A tryptophan on a helix stands out in this site, surrounded by leucines, an isoleucine, two arginines and a loop carrying a tyrosine. The target is 2-amino-4-hydroxy-6-hydroxymethyldihydropteridine pyrophosphokinase, a folate biosynthesis enzyme, here from Gammaproteobacteria. The binder is a nanobody (VHH) of 116 residues.

Target sequence: MNHAWLGIGSNVDPERNVRYAIDALRTAFPVIELSPLYRSRAVGFEGADFINLVAGVQTAMTPLELRTWLRNLEDNQGRDRGSPKFSNRVIDVDILLYDDTIMNHPDLVLPRPEILRFAHVLRPLADLSPDLAYPGDGRTIAELREWIALDESGLRPIDPGFLAWD

Starting nanobody: QVQLVESGGGLVRTGGSLRLSCAASGSGVRIFLVKWYRQAPGLQREWIATIIDGEIINYASSVEGRFTGSRENEETVYLYLNNLEPEDTAVYYCEVLLRGEKEGYWGQGTQVTVSS

Every structure and binding outcome here is a computational prediction, not a measurement. Numbering is sequential along each chain and follows no antibody scheme.

In the starting model, the target's Trp147 meets binder residues Leu33 and Lys35 of CDR1 and Glu95 and Leu97 of CDR3. The binder's Phe32 lies against a neighboring, largely nonpolar patch. CDR2 covers the target's Leu116 and Arg117, while CDR3 makes backbone hydrogen bonds to the target's Arg139. This design is the first lead, and each variant is built on the current lead and compared with it.

## Variant 1: Leu33Tyr

In this binder, Leu33Tyr sharply reduces predicted binding. Leu33 in CDR1 rests against the target's Trp147 and Ile148, and with tyrosine there the nanobody has no reliable modelled position. A longer, rigid ring with a polar tip probably fits poorly where leucine meets these nonpolar side chains. The starting design remains the lead.

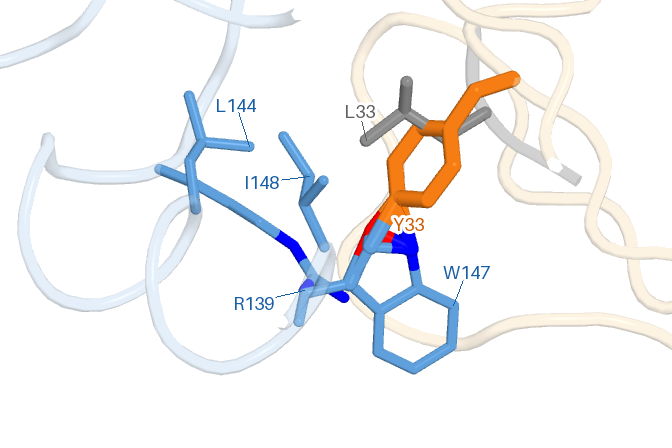
Leu33Tyr near the target's Leu144, Trp147 and Ile148, with the old side chain in gray, the new one in orange and target residues in blue. Throughout, dashed lines are the polar contacts of just the one model drawn; the description keeps to bonds found in a majority of the models.

## Variant 2: Glu101Gln

Glu101Gln is evaluated for its effect on predicted binding, and the call is neutral. This CDR3 residue hydrogen-bonds to the target's Arg139 through its backbone, and glutamine does the same. The negative charge therefore seems to add little, even beside an arginine. The substitution is not carried forward.

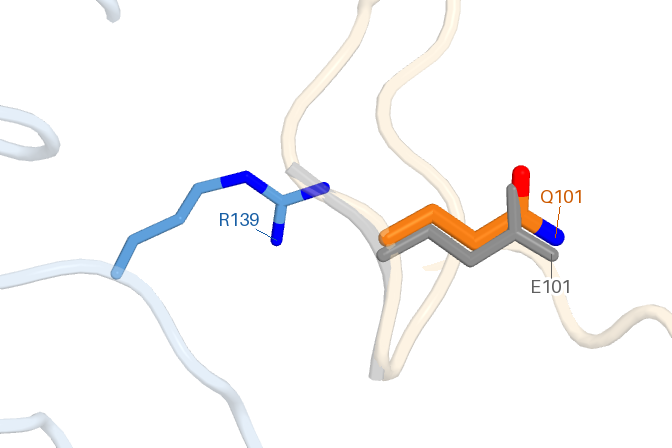
Glu101Gln beside the target's Arg139.

## Variant 3: Ile52Val, Arg99Trp, Gly100Arg

I'd call Ile52Val, Arg99Trp and Gly100Arg together a predicted winner for binding the target. In CDR3, Arg99 only grazes the target's Gly136, Asp137 and Arg139, whereas Trp99 lies against Tyr134, Gly136 and Asp137. Arg100 makes a backbone hydrogen bond to the target's Asp137, which glycine hardly reaches. In CDR2, the shorter Val52 loosens its contact with the target's Leu116. Nearby, the binder's Asp53 gains a salt bridge to the target's Arg117, and the binder's Ile57 reaches the target's Leu150.

A broad indole plausibly covers the target loop better than a flexible arginine, and replacing glycine may steady CDR3, but no single substitution can take the credit. All three enter the lead.

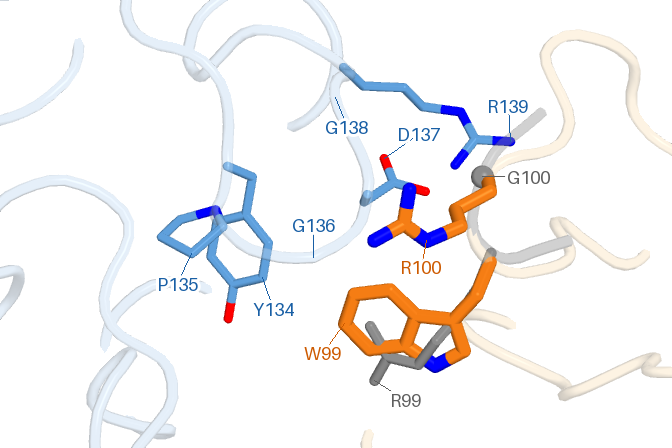
Arg99Trp and Gly100Arg along the target loop from Tyr134 to Arg139.

## Variant 4: Arg100Tyr, Glu101Gln

In this binder, Arg100Tyr with Glu101Gln greatly reduces modelled binding. Tyr100 leans on the target's Gly136 but lacks the backbone hydrogen bond to Asp137. Gln101 keeps its backbone bond to the target's Arg139, while the binder's Leu98 loses its own. Since Glu101Gln is neutral in the starting design, I suspect that the tyrosine shifts the CDR3 backbone, though it is not tested alone. Neither substitution is kept.

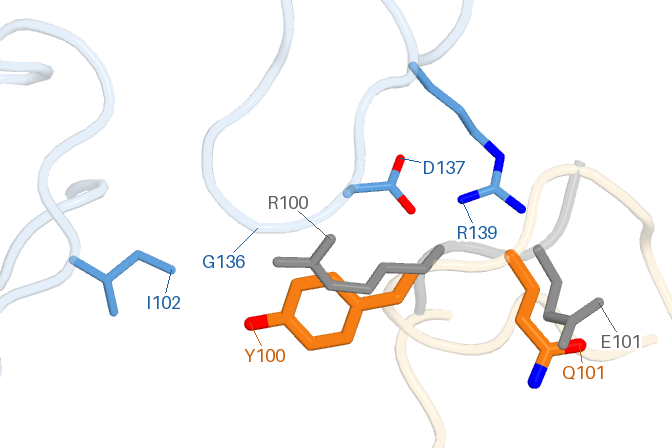
Arg100Tyr and Glu101Gln near the target's Gly136, Asp137 and Arg139.

## Variant 5: Phe32Met, Lys35Ser, Glu55Pro

Phe32Met, Lys35Ser and Glu55Pro are evaluated together, and the computed call on binding is strongly unfavorable. In the current lead, Phe32 contacts the target's Leu116, Tyr134, Asp137 and Leu144. Lys35 lies along the target's Trp147 and hydrogen-bonds to its backbone, and Glu55 in CDR2 forms a salt bridge with the target's Arg117.

The variant gives no trustworthy complex and is dropped. Serine is probably too short to stand in for lysine, proline cannot form a salt bridge and methionine lacks the ring, but their shares of the loss cannot be separated here.

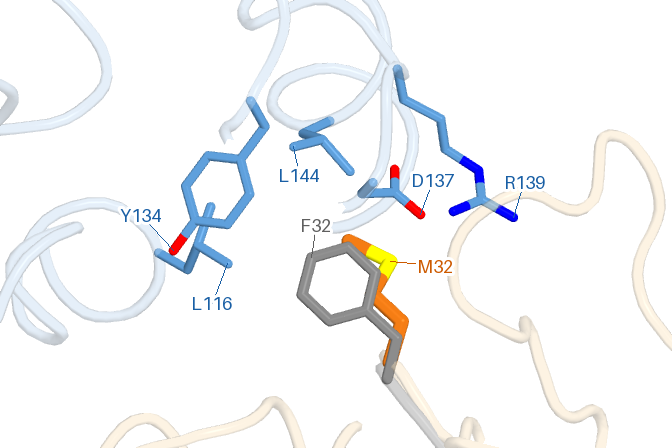
Phe32Met, with the variant laid onto the earlier design's pose, near the target's Leu116, Tyr134, Asp137 and Leu144.

## Variant 6: Glu95Arg

I'd call Glu95Arg a heavy loser for predicted binding. Glu95, at the base of CDR3, sits against the target's Trp147, and with arginine the binding mode becomes uncertain. Arginine often stacks well on tryptophan, but here it may be too long, or its charge may repel the binder's Lys35, which meets the same residue. The lead keeps Glu95.

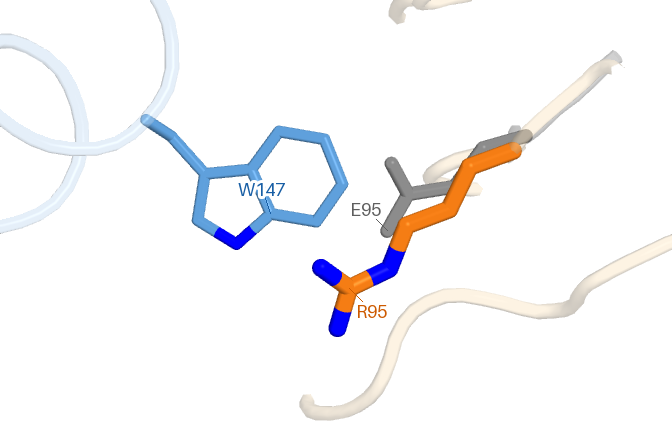
Glu95Arg beside the target's Trp147.

## Variant 7: Phe32Ile, Leu33Tyr

In this binder, Phe32Ile with Leu33Tyr is expected to reduce binding severely. The original CDR1 pair spans the target surface from Leu116 and Tyr134 to Trp147 and Ile148, and the new pair yields no dependable placement. Leu33Tyr has that effect by itself in the starting design, so this says little about isoleucine at position 32. The current lead stands.

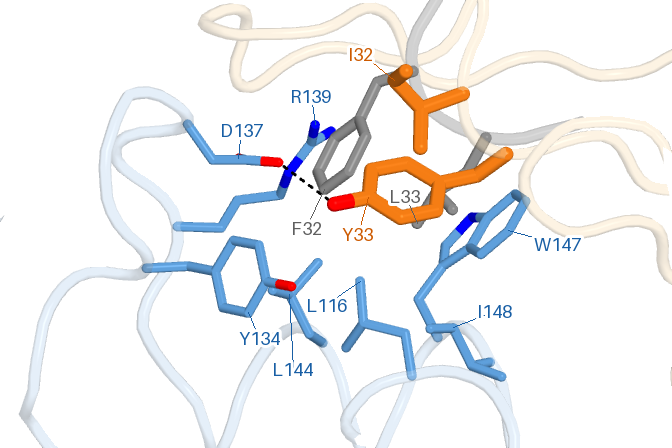
Phe32Ile and Leu33Tyr near the target's Leu116, Tyr134, Leu144, Trp147 and Ile148.

## Variant 8: Phe32Met

Phe32Met is evaluated alone for its effect on predicted binding, and the call is unfavorable. Methionine still meets the target's Tyr134, Asp137 and Leu144 but loses Leu116. A slim, flexible chain appears to fill this patch less completely than a phenyl ring. The loss is milder than in variant 5, which implicates Lys35Ser, Glu55Pro or both in that result. Phe32 stays.

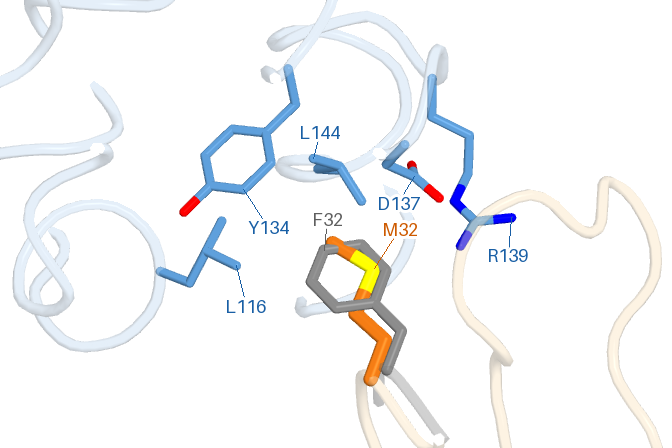
Phe32Met among the target's Leu116, Tyr134, Asp137 and Leu144.

## Variant 9: Lys35Val, Asn58Tyr, Arg100His

I'd call the set of Lys35Val, Asn58Tyr and Arg100His a predicted loser for binding, by a wide margin. In the current lead, Lys35 bonds to the backbone of the target's Trp147, Asn58 in CDR2 skims the target's Ala149 to Asp151, and the Arg100 backbone bonds to the target's Asp137. The variant cannot be placed with confidence and is set aside. Valine cannot supply lysine's side-chain hydrogen bond, which is a plausible cause, although either new ring could also interfere.

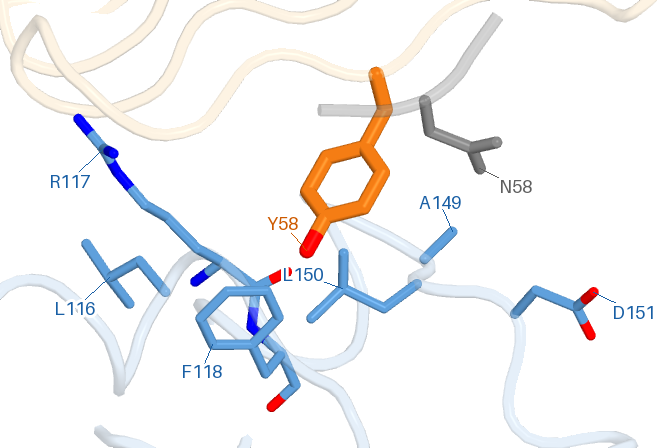
Asn58Tyr, with the variant laid onto the earlier design's pose, near the target's Arg117, Ala149, Leu150 and Asp151.

## Variant 10: Phe32Asp

In this binder, Phe32Asp drastically reduces computed binding. No credible arrangement replaces the ring's contacts with the target's Leu116, Tyr134, Asp137 and Leu144. Aspartate would bring a small, charged group into mostly nonpolar surroundings, close to the negative Asp137. That may be why it fares worse than methionine, which is at least hydrophobic. The lead is unchanged.

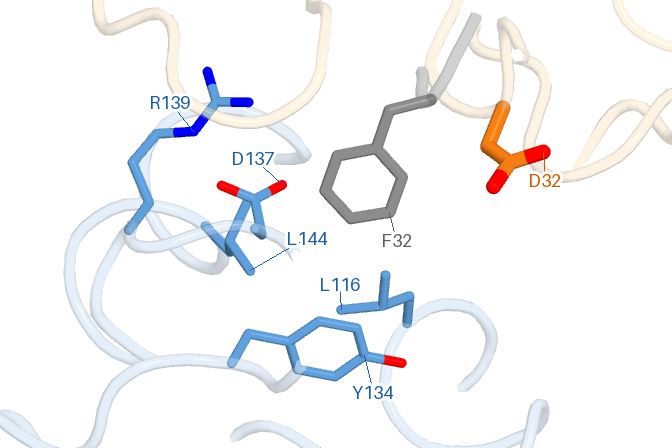
Phe32Asp near the target's Leu116, Tyr134, Asp137 and Leu144.

## Variant 11: Ile57Arg, Glu95Arg, Trp99Met

Ile57Arg, Glu95Arg and Trp99Met are evaluated as a group, and the predicted effect on binding is very unfavorable. In the current lead, Ile57 touches the target's Arg117 and Leu150, Glu95 its Trp147, and Trp99 its loop around Gly136. The variant's model is too uncertain to show new contacts. Glu95Arg alone is enough for such a loss, so any cost of a positive charge near Arg117, or of giving up the indole, stays unresolved. None is retained.

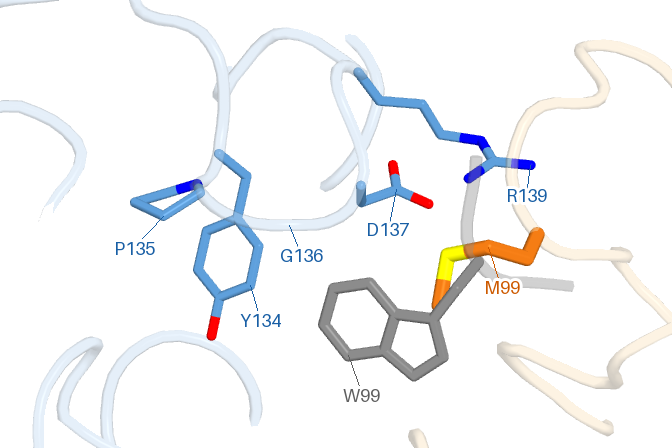
Trp99Met beside the target's Tyr134, Pro135, Gly136 and Asp137.

## Variant 12: Phe32Tyr, Leu98Tyr

I'd call Phe32Tyr with Leu98Tyr a major loser for modelled binding. Phe32 occupies the patch by the target's Leu116 and Leu144, and Leu98 in CDR3 makes a backbone hydrogen bond to the target's Arg139. With both tyrosines, no well-defined complex emerges. The added hydroxyl at position 32 may lack room or a partner, or the ring at 98 may disturb CDR3. Both are discarded.

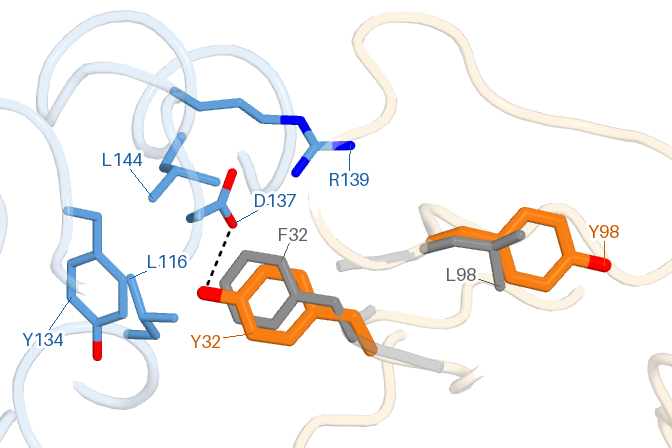
Phe32Tyr and Leu98Tyr near the target's Leu116, Tyr134, Arg139 and Leu144.

## Variant 13: Ile57Val, Glu101Thr

In this binder, Ile57Val with Glu101Thr boosts predicted binding. Val57 preserves the contacts with the target's Arg117 and Leu150, and Thr101 preserves the backbone bond to its Arg139. The gains appear elsewhere: the binder's Thr50 now meets the target's Ile148, and the binder's Val52 settles against the target's Leu116 and Ile148. Trimming position 57 might let CDR2 sit closer, but the two substitutions are not tested separately. Both join the lead.

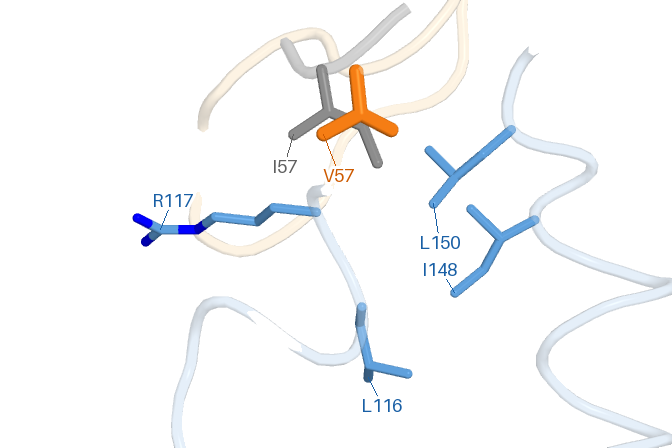
Ile57Val near the target's Leu116, Arg117, Ile148 and Leu150.

## Variant 14: Thr101Ile

Thr101Ile is evaluated for its effect on computed binding, and the call is favorable. Both residues make the same backbone hydrogen bond to the target's Arg139, so the contacts do not explain the gain. Both also branch at the beta carbon, unlike glutamate and glutamine. Such branching may favor an extended backbone, with the nonpolar isoleucine perhaps suiting the loop better. This variant becomes the current lead.

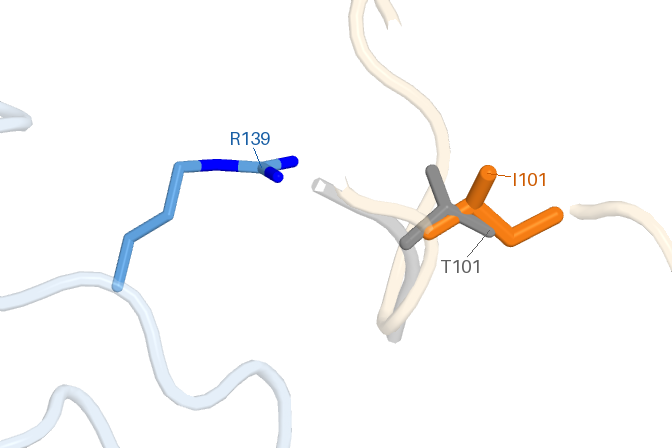
Thr101Ile beside the target's Arg139.

## Variant 15: Glu95Pro

I'd call Glu95Pro a loser for predicted binding, and by a long way. Glutamate rests on the target's Trp147, whereas proline makes no consistent target contact. The binder's Phe32 also loses touch with the target's Leu144. Proline restricts the backbone and lacks an amide hydrogen, so it may distort the base of CDR3 and shift how CDR1 sits. Glu95 is kept.

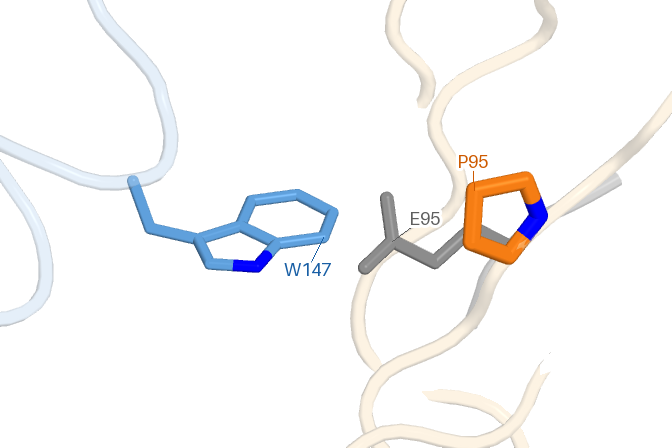
Glu95Pro near the target's Trp147.

## Variant 16: Val34Trp, Arg100His

In this binder, Val34Trp with Arg100His steeply reduces expected binding. Val34 in CDR1 only brushes the target's Trp147, and Arg100 bonds through its backbone to the target's Asp137. The variant has no convincing bound orientation. Position 34 probably points into the nanobody's core, where tryptophan could displace the neighboring Leu33 and Lys35. However, Arg100His also appears in variant 9 and may contribute to both losses. The current lead is retained.

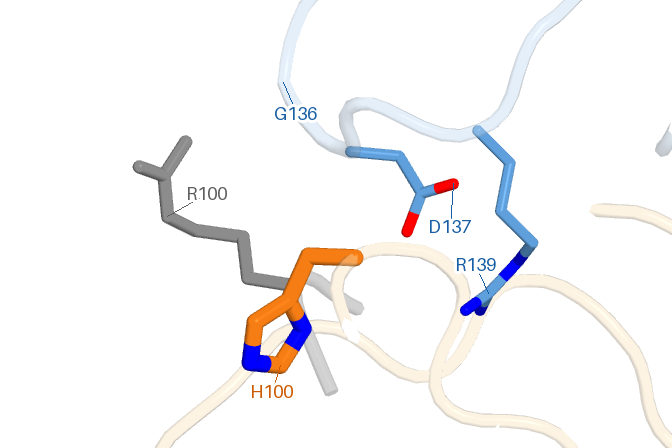
Arg100His, with the variant laid onto the earlier design's pose, near the target's Gly136, Asp137 and Arg139.

## The resulting design

Variant 14 is the best design overall, and its predicted binding is far better than that of the starting nanobody. It carries Ile52Val, Ile57Val, Arg99Trp, Gly100Arg and Glu101Ile.

Final nanobody: QVQLVESGGGLVRTGGSLRLSCAASGSGVRIFLVKWYRQAPGLQREWIATIVDGEIVNYASSVEGRFTGSRENEETVYLYLNNLEPEDTAVYYCEVLLWRIKEGYWGQGTQVTVSS

Its interface is modelled with confidence. The binder's Asn58 now hydrogen-bonds to the backbone of the target's Ala149. The starting salt bridges, from the binder's Glu55 and Lys102 to the target's Arg117 and Glu143 respectively, no longer appear.

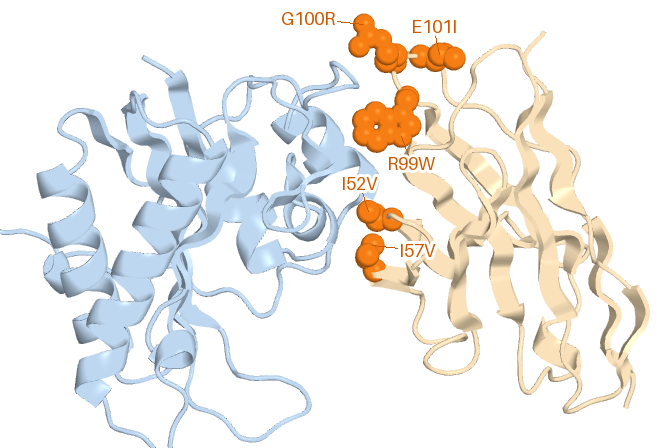
The whole final complex, with the target in pale blue, the binder in pale orange and the side chains that differ from the start as orange spheres.

## What this target wants from a binder

The predictions favor a close fit around the target's Trp147, supplied by the binder's Leu33, Lys35, Glu95 and Leu97. This group combines aliphatic packing with a lysine long enough to bond to the target backbone and a glutamate that may balance its charge. Beside it, binder position 32 does best with phenylalanine, whose nonpolar ring spans the target's Leu116, Tyr134 and Leu144.

In CDR2, the favored design puts compact side chains (Thr50, Val52 and Val57) against the target's Leu116, Ile148 and Leu150, and pairs an acidic Asp53 with the target's Arg117. In CDR3, it lays the broad Trp99 over the target loop, while Leu98, Arg100 and Ile101 make backbone hydrogen bonds to the target's Asp137 and Arg139. Position 101 needs no negative charge. Isoleucine there is the only gain shown by a single substitution, and the other retained changes are supported only in combination.

The predictions argue against tyrosine at binder position 33, aspartate or, less severely, methionine at 32, and arginine or proline at 95. Variants that shorten Lys35 or put a ring at position 100 also fare much worse, though always alongside other substitutions. The predicted gains all come from keeping the residues around the target's Trp147 intact and adjusting the CDR2 and CDR3 positions that flank them.